A binder for this site on a diamine N-acetyltransferase from Chloroflexota faces a mixed chemical problem. It must cover greasy side chains, satisfy the backbone of exposed strands, and lie against a helix bearing both positive and negative charges. Nothing here is measured in a lab: the structures are predicted, and every outcome is a computed judgment of the interface.

Target sequence: MAAATIPTVETARLLLRPFIVEDLEDYTHLIFADAEVMRYLPQRTSTPRERAERTMAFFNDQWVQYGYSAWAVTDKVTGQLRGHCGLNYLAEIEEVEVLYALAKPDWGQGLATEAARASVHFGFEQVNLTRLIALAVPENIASRRVMEHLGFVYEKDAHHFGLDLVQYALQRVPFQGGPPFFLAP

Starting binder, 70 residues: MEGAELPLPLMVADEIAYPIFKEAAEKGLSEEEKIKAVKENKEDLKKEFEKKGFSEESIENVLKYILKED

Structure prediction before any mutation:
């Protein structure tokens, strides 16, 4: 059973690539140590660095285990880390979710939608999934707006992992418009 | 204003284990001793995870990262 090469994705402004150990410092500071970025997530937790390290390992192990996961989102020109985006299997409910987080300076520029659209296309066309979900706490209006821009439709209120969430879904359609990105081997 | 979306099982599991880590840190325990304390409470933690709707597979998986197991 040979290990598959983890794909990379290039969009108009971004390169989605696997996390590497060199990302840890920036990932910690840009995402996990920023209270506004983490506002809708549990607050009584291990340190930002410990959380960043575990999350990077989790995403990279998922690539090996399932052939899909989340990527590091980087600026295509500078290589600067912007956050993460991709897919995550939720065994308890047998669904694949789209998830993403970007550093605060990158908000309001359509980058989350750009990365997530590429991730959705990957899930439908490369992984051959038939649907995706997205989860957010109800108060995270910005996240819900990104879901709506991607074509996700509110499906139900849900209670998962002890949290009250809104669940959106997106079904694969037979025909989709031209891709906004390129896959690289 | 955008908020983060992260793998909730891992995030919630970290919150569940945090009181054990916090108490150990207040007692001045080493990193190895903190991990040992979590391992000694593993069955009680599993019960808390189950109450939150975690599957057995997910419990073992998230504990791997919290306990730094291979």
């Amino acid at each position: 059973m040979a290990a598959a090469t983890i794909p990379t994705v290039e969009t108009a402004r971004l390169l989605l690539r696997p996390f590497i150990v060199e990302d840890l410092e920036d990932y910690t500071h840009l995402i996990f140590a920023d209270a506004e970025v983490m506002r809708y997530l549990p607050q009584r937790t291990s340190t930002p660095r410990e959380r960043a390290e575990r999350t990077m390992a989790f995403f990279n192990d998922q690539w090996v285990q399932y052939g899909y996961s989340a990527w590091a989102v980087t600026d295509k020109v500078t290589g600067q880390l912007r956050g993460h985006c991709g897919l995550n299997y939720l065994a308890e409910i047998e669904e694949v979710e789209v998830l993403y987080a970007l550093a605060k300076p990158d908000w309001g520029q359509g980058l989350a939608t750009e990365a997530a659209r590429a991730s959705v296309h990957f899930g439908f066309e490369q992984v051959n999934l038939t649907r995706l979900i997205a989860l957010a706490v109800p108060e995270n209006i910005a996240s819900r707006r990104v879901m709506e821009h991607l074509g996700f439709v509110y499906e139900k209120d849900a209670h998962h992992f002890g949290l009250d969430l809104v669940q959106y879904a997106l079904q694969r359609v037979p025909f989709q418009g031209g891709p906004p990105f390129f896959l690289a081997p | 204003m955008e908020g983060a979306e992260l793998p909730l099982p891992l995030m919630v599991a970290d919150e569940i284990a945090y009181p054990i880590f916090k108490e150990a840190a207040e007692k001045g325990l080493s990193e190895e001793e903190k991990i040992k304390a979590v391992k000694e409470n593993k069955e009680d933690l599993k019960k808390e995870f189950e109450k939150k709707g975690f599957s057995e597979e997910s419990i073992e998986n998230v504990l791997k990262y919290i306990l730094k197991e291979d």

Mutations are always in the binder, and each candidate is built on and compared with the best design so far.

## Candidate 1: positions 3 and 55

The mutations are Gly3 to Trp and Ser55 to Thr. Gly3 only grazes target Val37, Tyr40, Tyr100 and Asn140, while Ser55 hydrogen-bonds through backbone to target Glu92. Predicted binding is essentially unchanged. Trp3 rests against target Arg39, Tyr40 and Asn140, but Thr55 drops the hydrogen bond and binder Met1 loses contacts, so gains and losses may cancel.

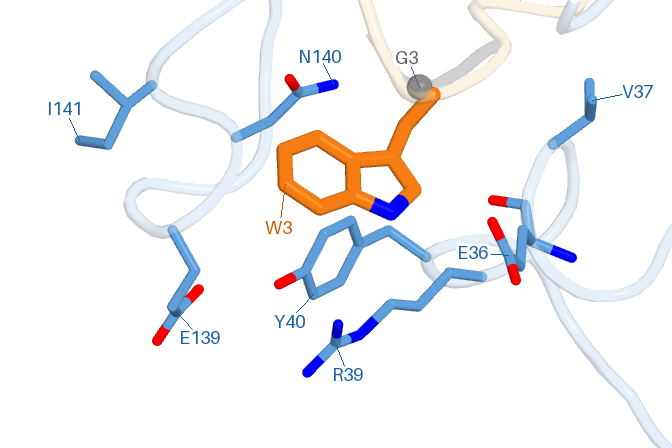
Gly3 to Trp near target Arg39, Tyr40 and Asn140, with the old side chain gray, the new one orange and target residues blue. Throughout, dashed lines are the polar contacts of just the one model drawn; the discussion ignores those that don't recur across predictions.

## Candidate 2: position 21

Phe21, which lightly brushes target Arg54, changes to Glu. This candidate is predicted to bind far worse, and no reliable placement emerges. Although an acid might seem to suit the arginine, target Glu50 is also nearby and may repel it. The ring could also support the binder's own fold.

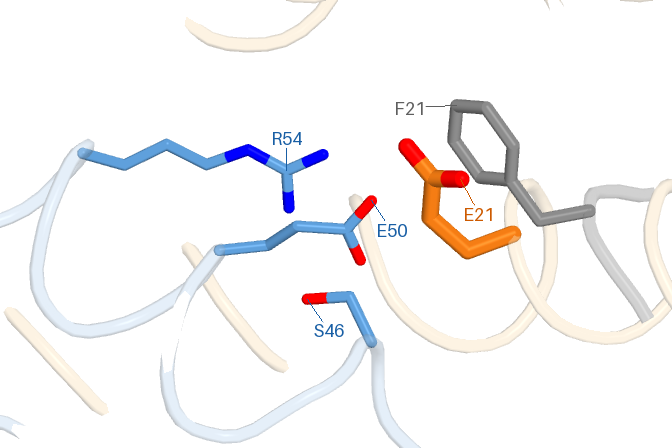
Phe21 to Glu, overlaid on the earlier pose, near target Ser46, Glu50 and Arg54.

## Candidate 3: position 65

Next comes Tyr65 to Trp. The tyrosine lies against target Arg54, Ala57, Phe58 and Asp61, hydrogen-bonding to the arginine and aspartate. The modelled interaction gets much weaker. The pose is too uncertain to read, but the larger ring plausibly cannot fit against this helix.

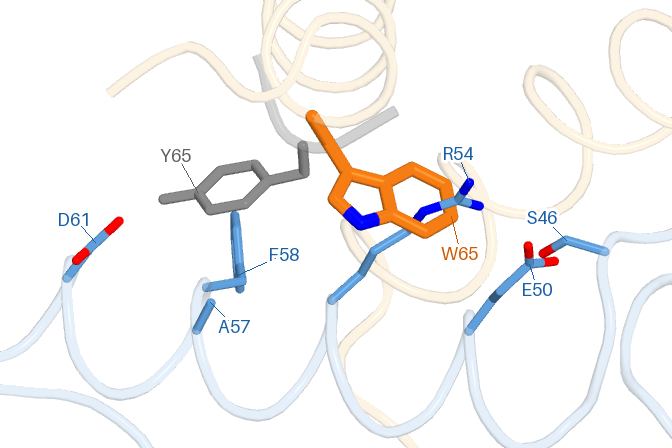
Tyr65 to Trp, overlaid on the earlier pose, near target Arg54, Ala57, Phe58 and Asp61.

## Candidate 4: positions 10 and 54

Leu10 to Asn is paired with Phe54 to Lys. Leu10 nestles against target Arg54, Thr55 and Phe58, and binder Phe54 touches target Phe161. The pair is computed to be highly unfavorable, leaving no trustworthy pose. Both mutations put polar groups at greasy contacts, so either could be responsible.

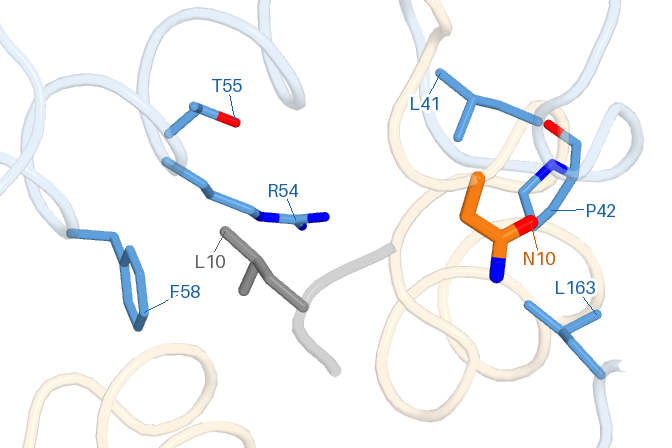
Leu10 to Asn, overlaid on the earlier pose, near target Arg54, Thr55 and Phe58.

## Candidate 5: positions 3 and 11

This candidate combines Gly3 to Val, at the lightly touching glycine, with Met11 to Ala. Met11 contacts target Phe32 and Pro42. The result ranks worse. Val3 reaches target Tyr100, Ala142 and Val146, but Ala11 keeps only Pro42, and binder Leu6 loses target His84. Lost nonpolar contact may be the cost, though neither mutation is tested alone.

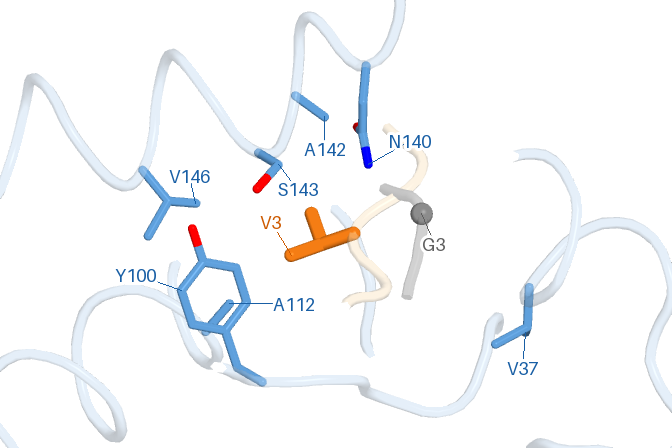
Gly3 to Val near target Tyr100, Ala142 and Val146.

## Candidate 6: position 5

Glu5 changes to Asp. The glutamate pairs its backbone with target Tyr100, touches Leu99, and hydrogen-bonds to His84, Asn140 and Ser143. The modelled interaction holds steady. Asp5 keeps the backbone bonds, loses those to target Asn140 and Ser143, and sits near the like-charged Glu97. Perhaps the acid's side-chain bonds bring little net benefit.

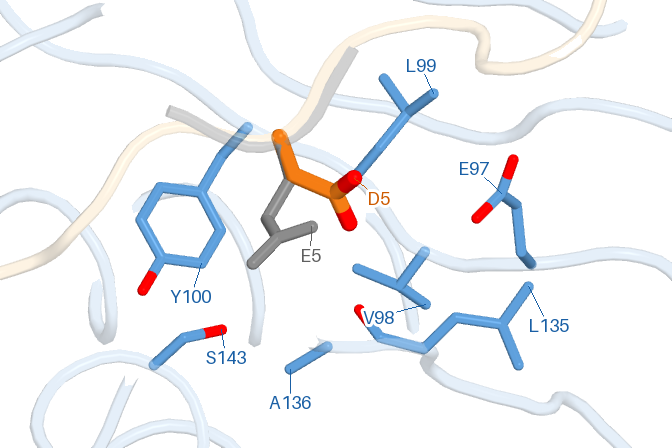
Glu5 to Asp near target Glu97, Leu99, Tyr100 and Ser143.

## Candidate 7: position 7

Pro7, seated against target Phe58, Phe59 and Leu99, becomes Ile. Predicted binding is far worse. Ile7 lies against target Leu163 and Leu165 instead, and binder Glu5 loses target His84 and Leu99. Proline's ring restricts the backbone, so it probably holds this loop in register.

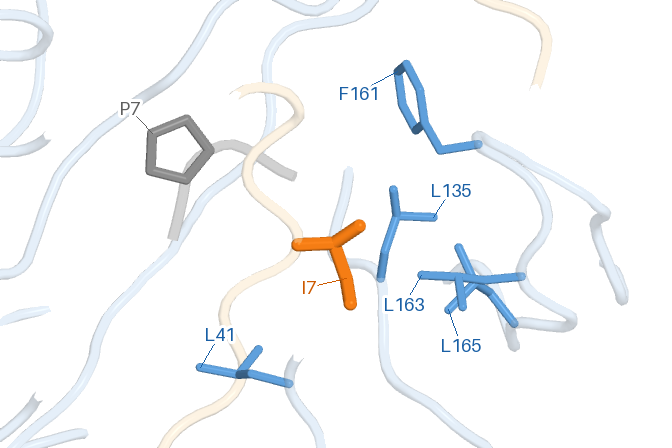
Pro7 to Ile, with the old binder overlaid on the new pose, near target Phe161, Leu163 and Leu165.

## Candidate 8: position 53

The mutation is Gly53 to Asn, at a loop residue that skims target Glu92. It is computed to be neutral. Asn53 is just as distant, and probably faces mostly solvent.

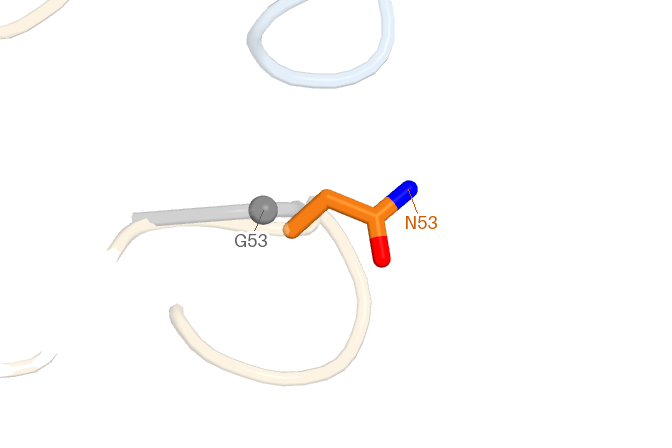
Gly53 to Asn, with no target residue close enough to draw.

## Candidate 9: position 5

Glu5 to Gln replaces the acid bonded to target Asn140 and Ser143 with an amide of similar size. This candidate is predicted to bind better and becomes the best design so far. Gln5 keeps the backbone pairing and the bond to target Ser143, and adds hydrogen bonds to the backbone of target Tyr100 and Leu135. An amide can donate to backbone carbonyls, which neither charged Glu nor Asp can, and it is likely cheaper to bury.

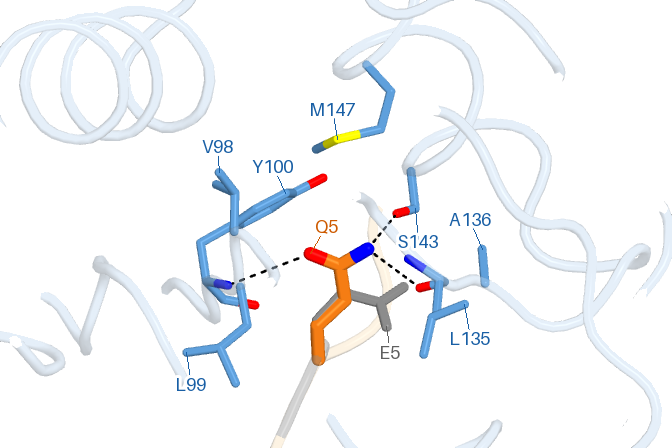
Glu5 to Gln near target Tyr100, Leu135 and Ser143.

## Candidate 10: positions 1 and 61

Met1 to Ser comes with Asn61 to Arg. Met1 touches target Trp107, and Asn61 is at the edge of target Phe58. The candidate ranks level with the Gln5 design. Ser1 still meets target Trp107, while Arg61 leans on Phe58 and hydrogen-bonds to Gln62. Such peripheral contacts may be too exposed to add much.

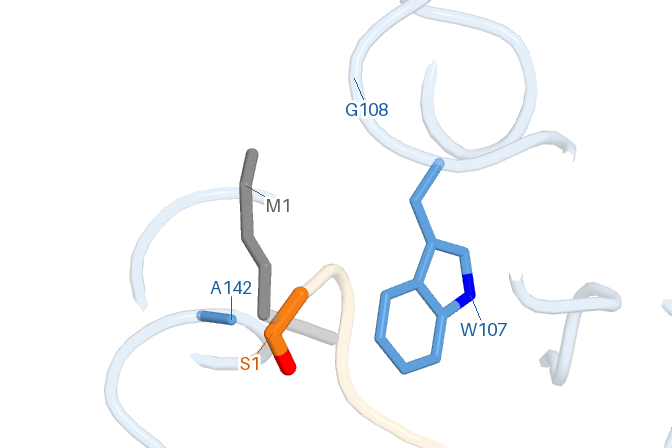
Met1 to Ser near target Trp107, Gly108 and Ala142.

## Candidate 11: positions 6 and 65

The mutations are Leu6 to Met and Tyr65 to Val. Leu6 sits among target Phe32, Met38, Leu41 and His84, and Tyr65 lies along the target helix from Arg54 to Asp61. The modelled interaction gets stronger, and both mutations join Gln5 in the best design so far. Met6 keeps the same neighbors. Val65 retains target Arg54, Ala57 and Phe58 without the tyrosine's hydrogen bonds. Flexible methionine may fit its pocket better, or compact valine may let the binder settle, but their effects cannot be separated.

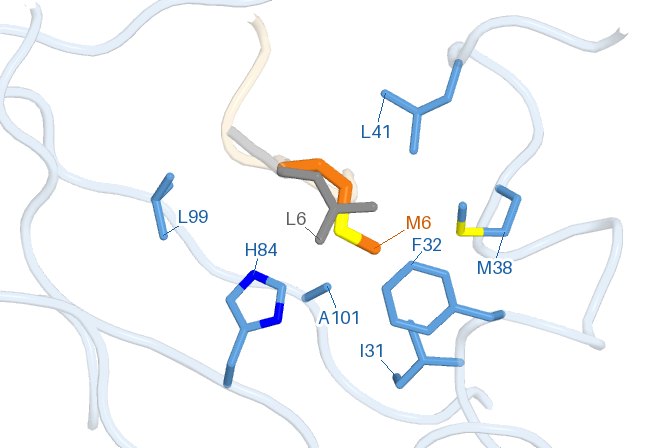
Leu6 to Met among target Phe32, Met38, Leu41 and His84.

## Candidate 12: position 11

Met11, now only loosely touching target Phe32, Pro42 and their neighbors, changes to Tyr. Predicted binding hardly moves. Tyr11 contacts target Phe32 and Arg51 and hydrogen-bonds to Thr55. There seems to be room for a ring, but the contacts do not explain why it brings no gain.

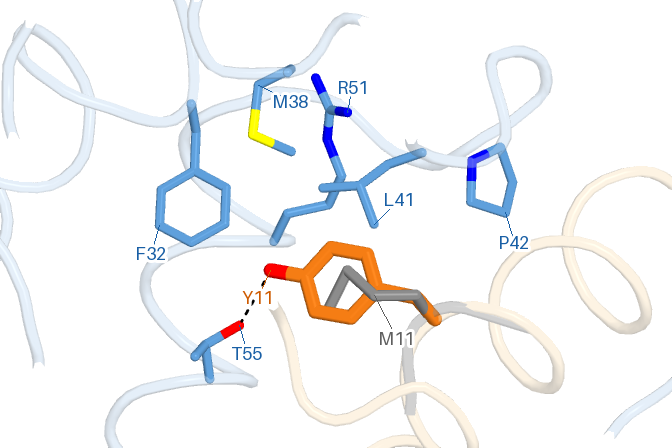
Met11 to Tyr near target Phe32, Arg51 and Thr55.

## Candidate 13: positions 5 and 9

Gln5 to His is combined with Pro9 to Leu. Gln5 bonds to target Ser143 and the Leu135 backbone, and Pro9 touches target Leu90 and Phe161. The ranking shows no real change. His5 preserves those bonds and reaches target Met147, while Leu9 trades target Leu90 for Phe58. Histidine can also donate hydrogen bonds, so it may stand in for glutamine.

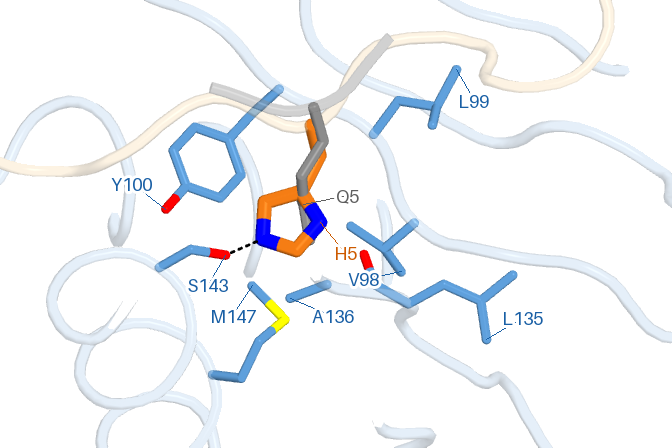
Gln5 to His near target Leu135, Ser143 and Met147.

## Candidate 14: positions 21 and 65

Here Phe21 to Asp accompanies Val65 to Trp. Phe21 brushes target Arg54, and Val65 sits against target Arg54, Ala57 and Phe58. The combination ranks far worse. In a shifted pose, Asp21 hydrogen-bonds to target Thr45, while Trp65 keeps only faint contact with Arg54. Either could be at fault, since an acid at 21 and Trp at 65 each fared badly alone.

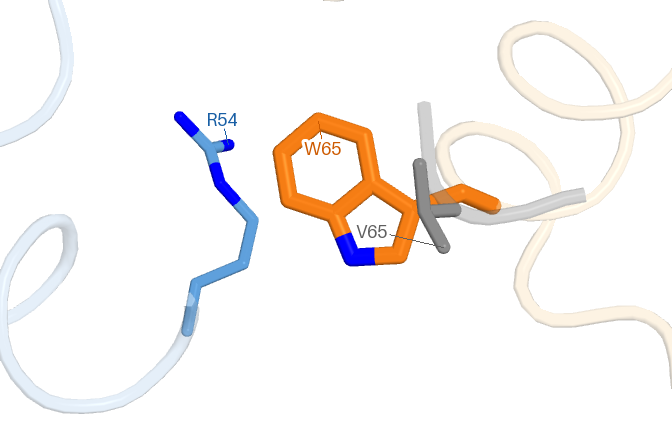
Val65 to Trp, with the old binder overlaid on the new pose, near target Arg54.

## Candidate 15: positions 64 and 66

Lys64 to Ile is paired with Ile66 to Val. Lys64 forms a salt bridge with target Asp61, and Ile66 grazes target Arg54. The pair is computed to be unfavorable. Ile64 cannot make the bridge, Val66 stays peripheral, and binder Leu10 loses target Arg54. The missing charge pair may matter, although candidate 1 loses it without a net penalty.

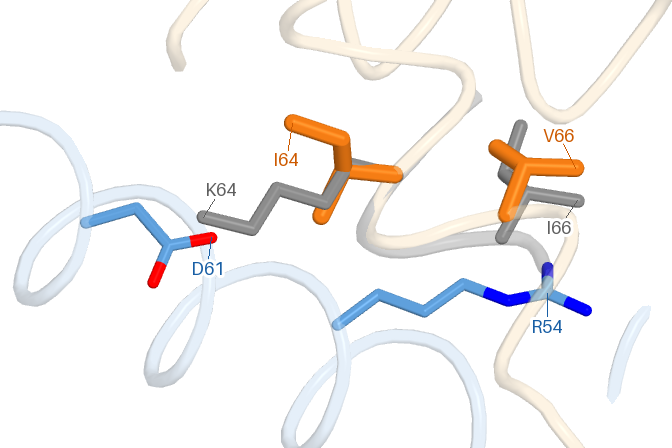
Lys64 to Ile and Ile66 to Val near target Asp61 and Arg54.

## The resulting design

The overall best is candidate 11, carrying Glu5 to Gln, Leu6 to Met and Tyr65 to Val. It is predicted to bind far better than the start, with a confidently modelled interface.

Final sequence: MEGAQMPLPLMVADEIAYPIFKEAAEKGLSEEEKIKAVKENKEDLKKEFEKKGFSEESIENVLKVILKED

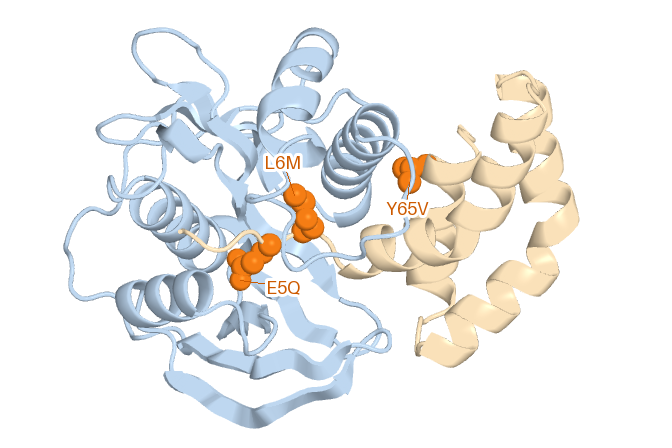
The whole final complex, with the target pale blue, the binder pale orange and the changed side chains as orange spheres.

## What this target wants

The predictions favor an interface centered on binder positions 5 to 10. Position 5 pairs its backbone with target Tyr100 and prefers a neutral hydrogen-bond donor, Gln or possibly His, that reaches the target's Leu135 backbone. Position 6 suits a nonpolar chain such as Met beside target Phe32, and position 7 favors Pro against target Phe58 and Phe59. Binder Leu8, Leu10 and Phe54 cover greasy patches around target Phe58 and Phe161.

Farther out, the best model has compact, nonpolar Val65 against target Ala57 and Phe58. Binder Asp14 pairs with target Arg51 and Arg54, an arrangement never varied here, and binder Lys64 pairs with target Asp61.

The predictions argue against an acid at 21, Trp at 65 and Ile in place of Pro7. More tentatively, because these mutations come in pairs, they discourage polar residues at 10 and 54, Ala at 11 and removing the charge at 64. Extra contacts at the rim bring no computed gain in these candidates.